# Reading a minibinder interface on an SCP2 domain

The binder covers a mostly helical surface of a bacterial SCP2 domain-containing protein, where methionines and other nonpolar side chains lie alongside an aspartate, an arginine and a lysine. It is an 80-residue minibinder that meets this surface with its second and third helices.

Target sequence: MGIKFATDEWGKALMEAVNSSEAYAKAASHWEGDFYFITTAGPGMAKDTYLYLDLWHGKARDAYMVDDPTSKSVAFELRAPIDVWRKVMEKKIDPIRGIMTGQLKLKGNMMTVLKSPKAATELVGCAMKVDTEWPA

Starting binder: NHYSDEEVARVFMIVLRRAKKRMKEAGIPEDPIEFFDALTAAFVEELEKMGFDEEMNERVLQLFFPYADGAVDEMERAQQ

A model of the two together, with the target as the first chain:
Amino acid sequence: MGIKFATDEWGKALMEAVNSSEAYAKAASHWEGDFYFITTAGPGMAKDTYLYLDLWHGKARDAYMVDDPTSKSVAFELRAPIDVWRKVMEKKIDPIRGIMTGQLKLKGNMMTVLKSPKAATELVGCAMKVDTEWPA
Amino acid sequence: NHYSDEEVARVFMIVLRRAKKRMKEAGIPEDPIEFFDALTAAFVEELEKMGFDEEMNERVLQLFFPYADGAVDEMERAQQ
Repeated sequence: MGIKFATDEWGKALMEAVNSSEAYAKAASHWEGDFYFITTAGPGMAKDTYLYLDLWHGKARDAYMVDDPTSKSVAFELRAPIDVWRKVMEKKIDPIRGIMTGQLKLKGNMMTVLKSPKAATELVGCAMKVDTEWPA
Repeated sequence: NHYSDEEVARVFMIVLRRAKKRMKEAGIPEDPIEFFDALTAAFVEELEKMGFDEEMNERVLQLFFPYADGAVDEMERAQQ
């Protein structure tokens, strides 16, 4: 019924939500750094999936799923199982606190991410606008 | 490691004191998540101002993480 999580369609929907959000644009106006958002293999996920999202100065410049994560160098990787991603999008895990407790595994400059809580909050808000279909 | 545990602990306490002072001056959020996010941002900004290398910053943050998590848990319990 909705848009399947961790797909090209889902990534494009997220990008559209980000680019339509004045709150995100303001909160992330100085942000520079692209991401892999990684959902680890487990129940409902046959293998690790990699969503590329190019976040730059309050906009998402591109979004797509990547088959070979070594095909590009990204500023940040944020890795978690699907249960954790679902809880983040249900506002049950604050993303900054999740990074600090290790529920979300960050690769990249930790201090840059930790000092941007409003940008993180607004990005989650954008993700919440996507009508997500979670795997069974 | 280039720094002793005592040096790392000293830097942590200095940065924490400065971050807490900034929060008092700006107003301490009543919402636990807003408090957590604000304290963390203030702590990181004050740590950056001190200009240490990556080793010191990482080790100081390792001390900060459980402190901040505990502070939020205590705040949440007090509001139950």

All structures and binding effects here are model predictions, and experiments might show something different.

Each candidate is compared with the reference, the best design so far, and its mutations carry forward only if it scores above that reference. Mutations are always in the binder, and residues numbered 94 or higher belong to the target.

## A41V

What happens when A41, on helix 2, grows into a valine? The mutation is predicted to be beneficial, and this candidate becomes the reference. Both side chains rest against target K115 and P117, but valine's extra methyl groups probably fill the space more fully. The gain comes even though binder I33 loses touch with D94.

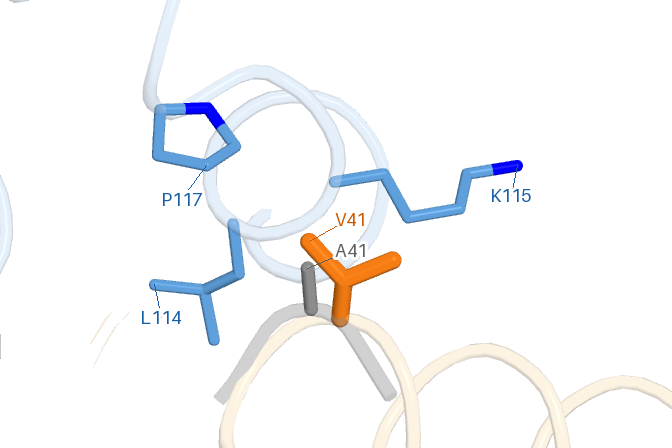
A41V beside L114, K115 and P117, with the old side chain gray, the new one orange and target residues blue. Only one of the repeated predictions is pictured each time, with dashes for its possible hydrogen bonds; the text counts only contacts that most of the models share.

## D37V and L61Y

How does D37V on helix 2 fare together with L61Y on helix 3? The pair is predicted to bind far worse. In the reference, D37 meets target P117, and L61 nestles among M110, M111 and L114. The candidate cannot be placed reliably on the target. Tyrosine may crowd that nonpolar cluster, though either mutation could be responsible.

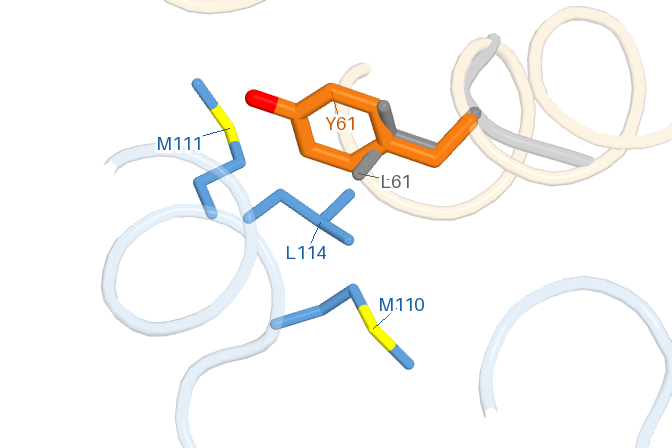
L61Y laid onto the earlier design's pose, near target M110, M111 and L114.

## L61A

What if L61 shrinks to alanine? This candidate scores far below the reference. Leucine reaches target M110, M111 and L114, whereas alanine only grazes M110, and binder E48 also parts from M111. The short side chain probably leaves a hollow in the hydrophobic interface.

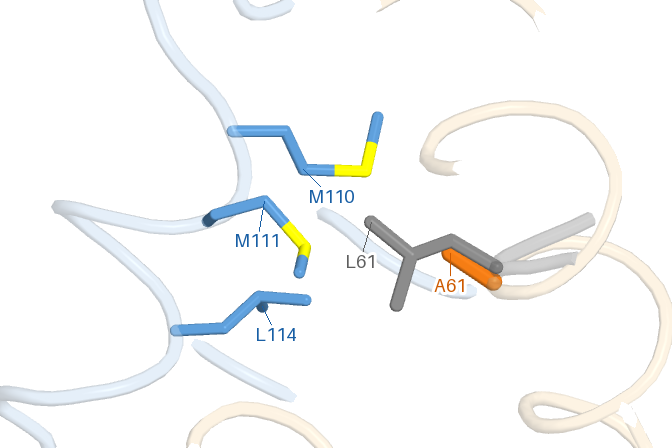
L61A with target M110, M111 and L114.

## D73V

Does it matter if D73, on helix 3, becomes valine? The change is predicted to be neutral. Aspartate forms a salt bridge with target R97, which valine merely brushes. That bridge may be worth little, perhaps because binder D69 also pairs with the arginine.

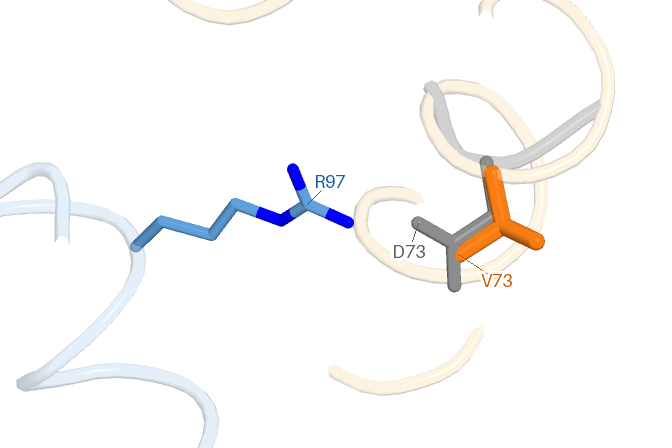
D73V beside target R97.

## V41M

How does a methionine compare with V41? It is predicted to bind more weakly. Methionine keeps the contact with target P117 but gives up K115, although binder D69 gains a backbone hydrogen bond to R97. A compact, branched side chain seems to fit here better than a long, flexible one.

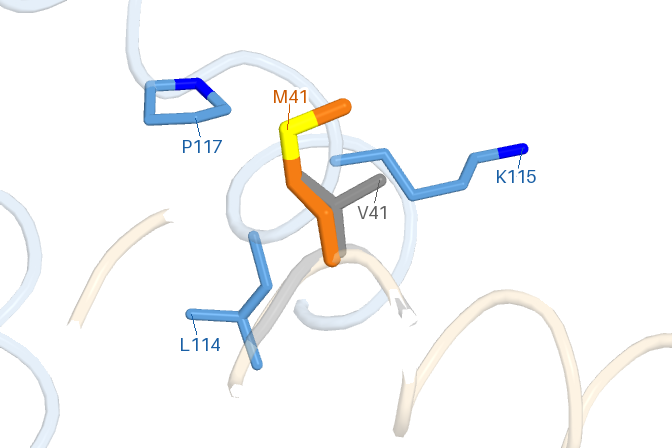
V41M with target L114, K115 and P117.

## V44F

What follows from replacing V44, on helix 2, with phenylalanine? The mutation is predicted to impair binding severely. Valine sits among target M111, L114 and K115, and with phenylalanine no dependable binding arrangement emerges. The likely reason is that the ring, although hydrophobic, needs more room than this spot offers.

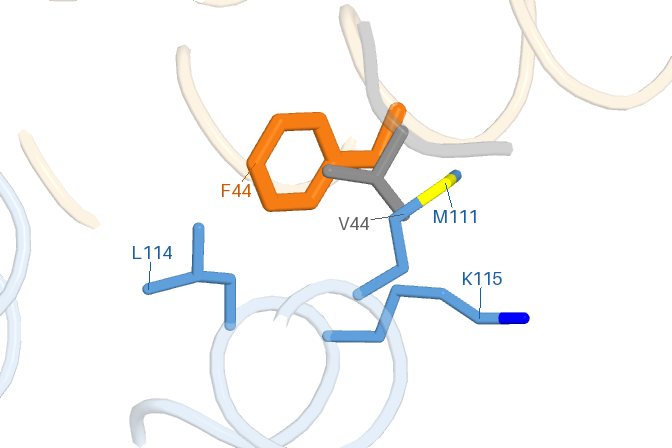
V44F with target M111, L114 and K115.

## D73T

And if D73 becomes threonine? This candidate is predicted to bind better and takes over as the reference, carrying A41V and D73T. A hydrogen bond replaces the salt bridge to target R97, while binder D69 gains a backbone hydrogen bond to R97 and a contact with T101. Since the similarly shaped valine is neutral, threonine's hydroxyl plausibly makes the difference.

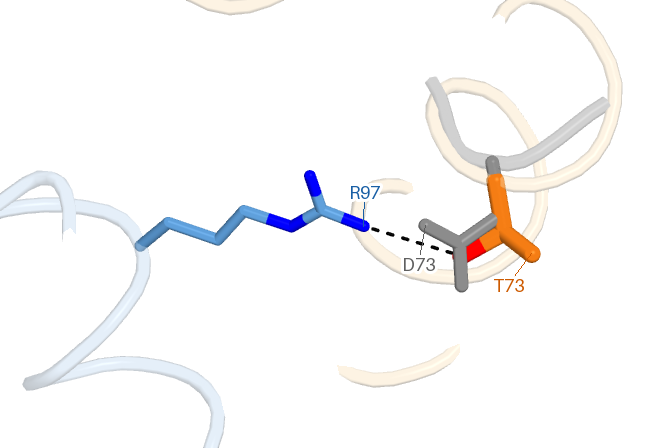
D73T beside target R97.

## V41A and E48L

What does returning V41 to alanine do when paired with E48L, farther along helix 2? The combination is predicted to be strongly deleterious. Alanine still touches target K115 and P117. Leucine keeps E48's contact with M111 but loses K115, salt bridge included, and binder D69 gives up its recently gained contacts.

The earlier comparison at position 41 suggests that alanine explains part of the drop. Losing the charge pair may add to it, but E48L is not tested alone.

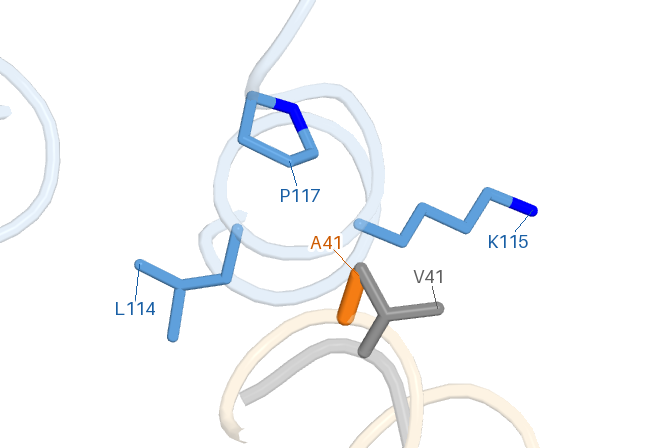
V41A with target L114, K115 and P117.

## M23I

Does M23I, on helix 1, make a difference? The candidate scores about level with the reference. Neither side chain makes lasting contact with the target, which probably explains the result. Binder I33 regains its contact with D94, to no evident benefit.

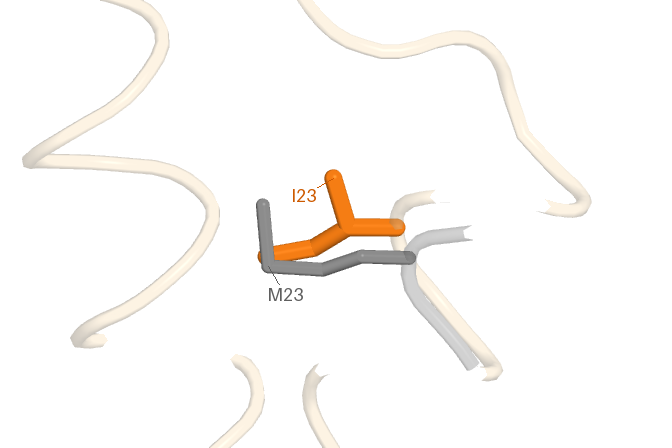
M23I, with no target residue close enough to draw.

## F36L and D37H

What comes of changing neighbours on helix 2, with F36L and D37H? Together they are predicted to improve binding, and both join the reference. L36 keeps phenylalanine's contacts with target R97 and M100 but lets go of I96. H37 retains P117, reaches I96, and lies against D94, forming a hydrogen bond with it. Binder I33 also meets D94, and A68 meets M100.

The old D37 places a negative charge near the negative D94, so trading repulsion for a hydrogen bond is an attractive explanation. Still, the mutations arrive together, and neither can take sole credit.

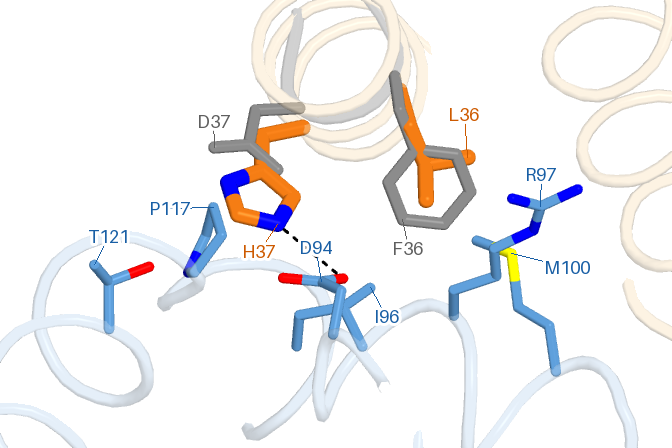
F36L and D37H with target D94, I96, R97, M100, P117 and T121.

## V44Y and V72D

Where does a candidate with V44Y on helix 2 and V72D on helix 3 land? It scores far below the reference. V44 ordinarily touches target M111, L114 and K115, and V72 leans on R97, but the candidate yields no trustworthy pose. Crowding by tyrosine would agree with V44F, although V72D may contribute.

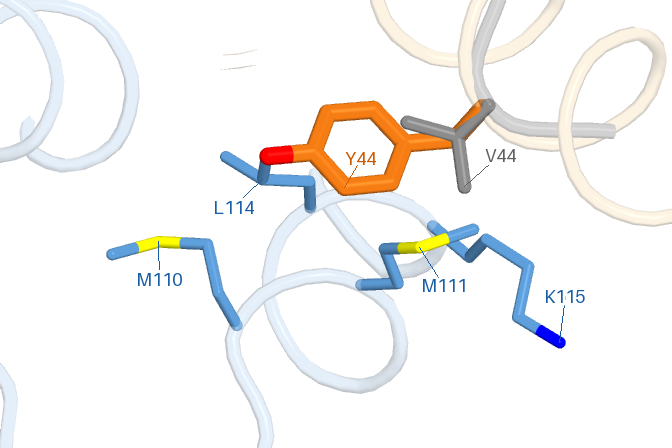
V44Y laid onto the earlier design's pose, near target M110, M111, L114 and K115.

## D69Y and V72Q

How does helix 3 respond to D69Y with V72Q? The pair is predicted to be neutral. Tyrosine loses the salt bridge to target R97, keeps the backbone hydrogen bond, and lies against R97, M100 and T101. Glutamine exchanges valine's nonpolar contact with R97 for a hydrogen bond, while binder E76 loses its own salt bridge to that arginine. Gains and losses may roughly cancel.

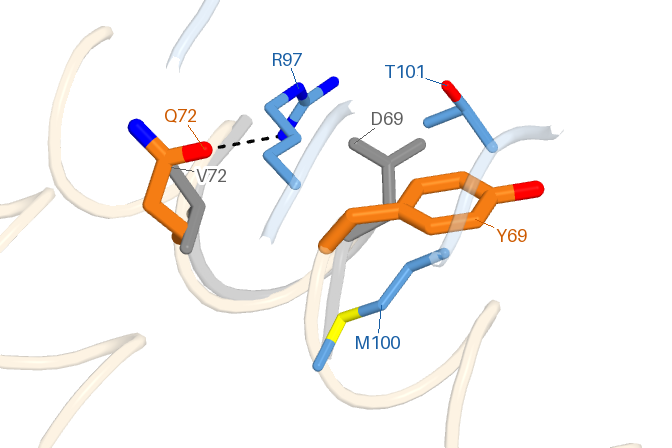
D69Y and V72Q with target R97, M100 and T101.

## A68Y

What if A68, on helix 3, is enlarged to tyrosine? The candidate is predicted to bind much more weakly. Either residue touches target M100, but with tyrosine, binder L36 loses M100, L61 loses L114, and D69 loses its backbone hydrogen bond to R97. Such scattered losses suggest that the ring levers the binder out of its seat.

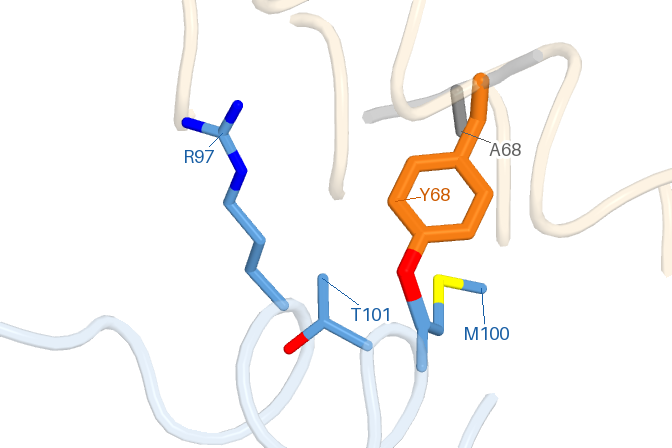
A68Y with target R97, M100 and T101.

## L47Y

What does tyrosine do in place of L47, on helix 2? Predicted binding is essentially unchanged. Both side chains contact target M111, although binder E48 now loses that methionine. Position 47 seems to have room for a ring without profiting from it.

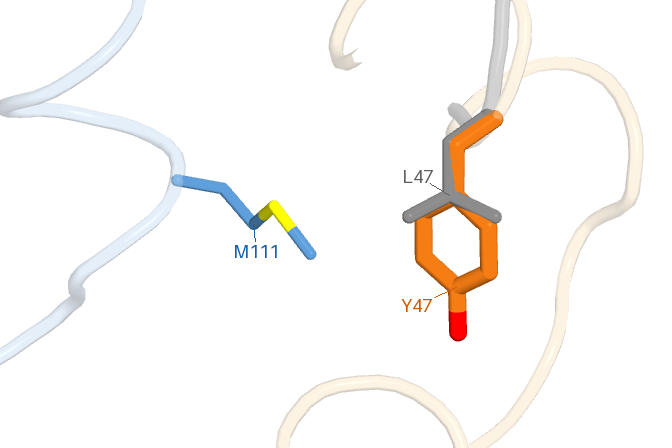
L47Y beside target M111.

## M23L and D69H

Do M23L and D69H together shift the balance? They are predicted to be neutral. Position 23 still has no persistent contact with the target. H69 hydrogen-bonds to target R97 and touches T101, but lacks aspartate's salt bridge. As with the D69Y candidate, this suggests that a negative charge is optional here.

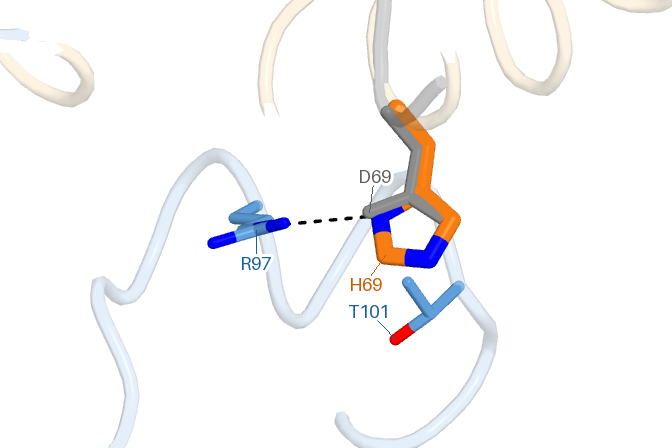
D69H with target R97 and T101.

## F65Y

What is the effect of F65Y, which adds a hydroxyl to a ring on helix 3? The candidate is predicted to bind about as well as the reference. Tyrosine holds on to target M100 and L114 but loses M110, and binder A68 slips away from M100. The retained ring probably supplies most of the useful packing.

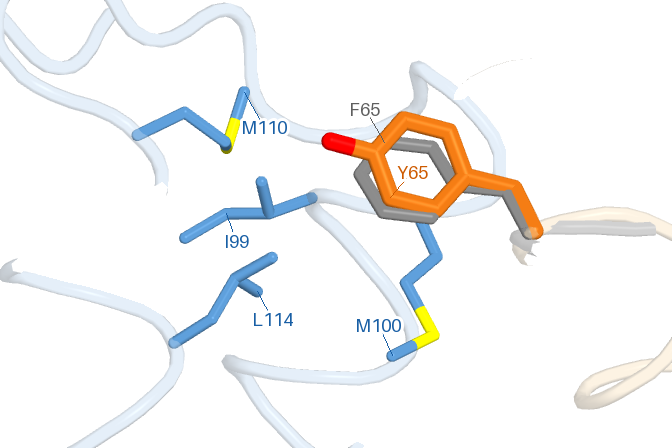
F65Y with target I99, M100, M110 and L114.

## L61M

How does methionine fare in place of L61? It scores about the same. Methionine stays against target M111, while both it and binder V44 lose L114. Unlike alanine, it is close to leucine in size, which may be enough to keep the space filled.

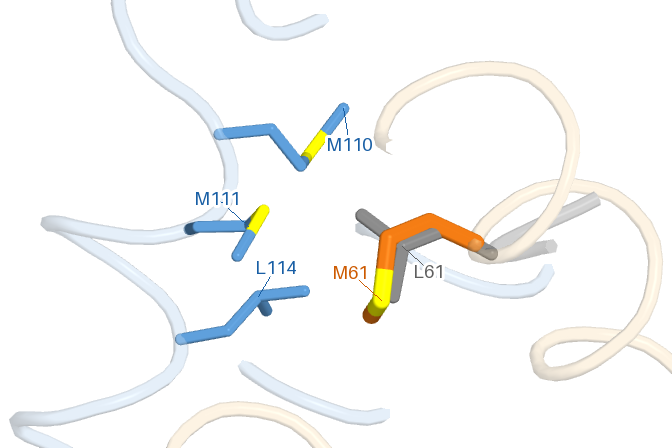
L61M with target M110, M111 and L114.

## V72A

What happens when V72 is trimmed to alanine? The mutation is predicted to be neutral. Valine rests on target R97, and alanine scarcely reaches it. This contact apparently adds little, perhaps because several other binder residues already engage the arginine.

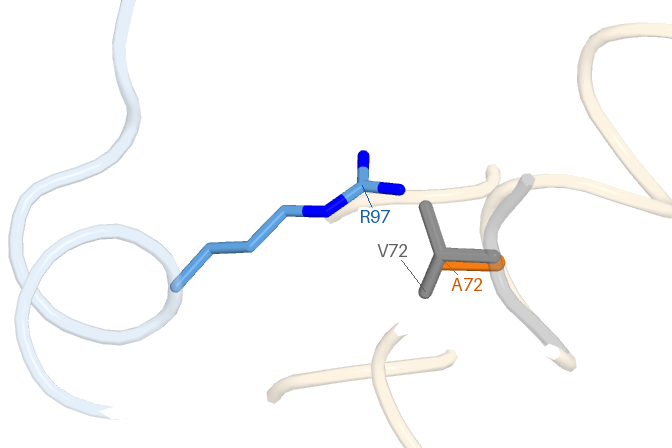
V72A beside target R97.

## N57D

Does N57D, which adds a negative charge to helix 3, alter the picture? Predicted binding stays about where it is. Asparagine and aspartate have similar shapes and both touch target M111, so the contact seems indifferent to this change in charge.

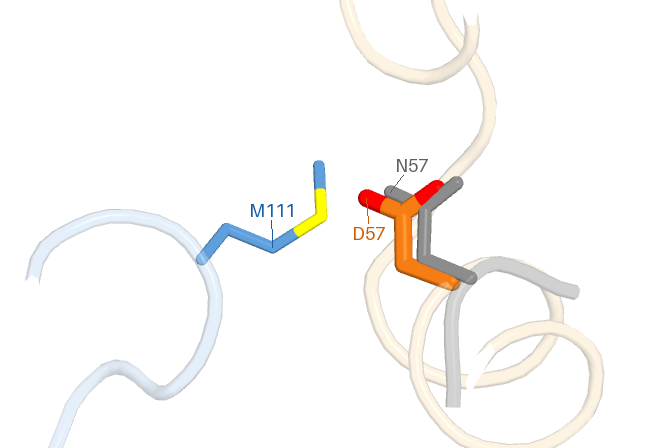
N57D beside target M111.

## What this target wants from a binder

The best design overall carries F36L, D37H, A41V and D73T. It is predicted to bind far better than the start, and its interface is modelled with confidence.

Final binder: NHYSDEEVARVFMIVLRRAKKRMKEAGIPEDPIEFLHALTVAFVEELEKMGFDEEMNERVLQLFFPYADGAVTEMERAQQ

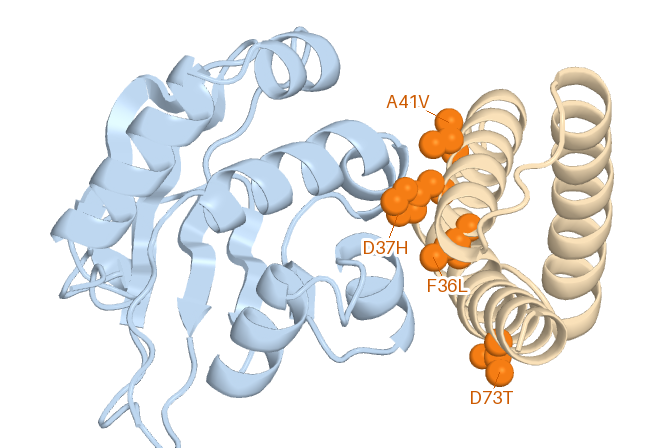
The final complex, with the target pale blue, the binder pale orange and side chains that differ from the start as orange spheres.

The predictions favor a closely fitted nonpolar centre over target M100, M110, M111 and L114. On the binder, that means valine at 44, leucine or methionine at 61, phenylalanine or tyrosine at 65, and a small residue such as alanine at 68. T40 and F64 also line this patch but are untested. Against target K115 and P117, valine at 41 is preferred to both alanine and methionine.

Around that centre, they favor polar partners: H37, accompanied by L36, beside target D94, and T73 hydrogen-bonded to R97. Keeping E48 opposite K115 looks prudent, though the evidence comes from a double mutation. Individual salt bridges to R97 appear dispensable, and positions 23, 47, 57, 69 and 72 each tolerate some substitution.

The changes to avoid, according to the predictions, are chiefly mismatches of size: an aromatic ring at 44, tyrosine at 68, or a side chain as short as alanine at 61.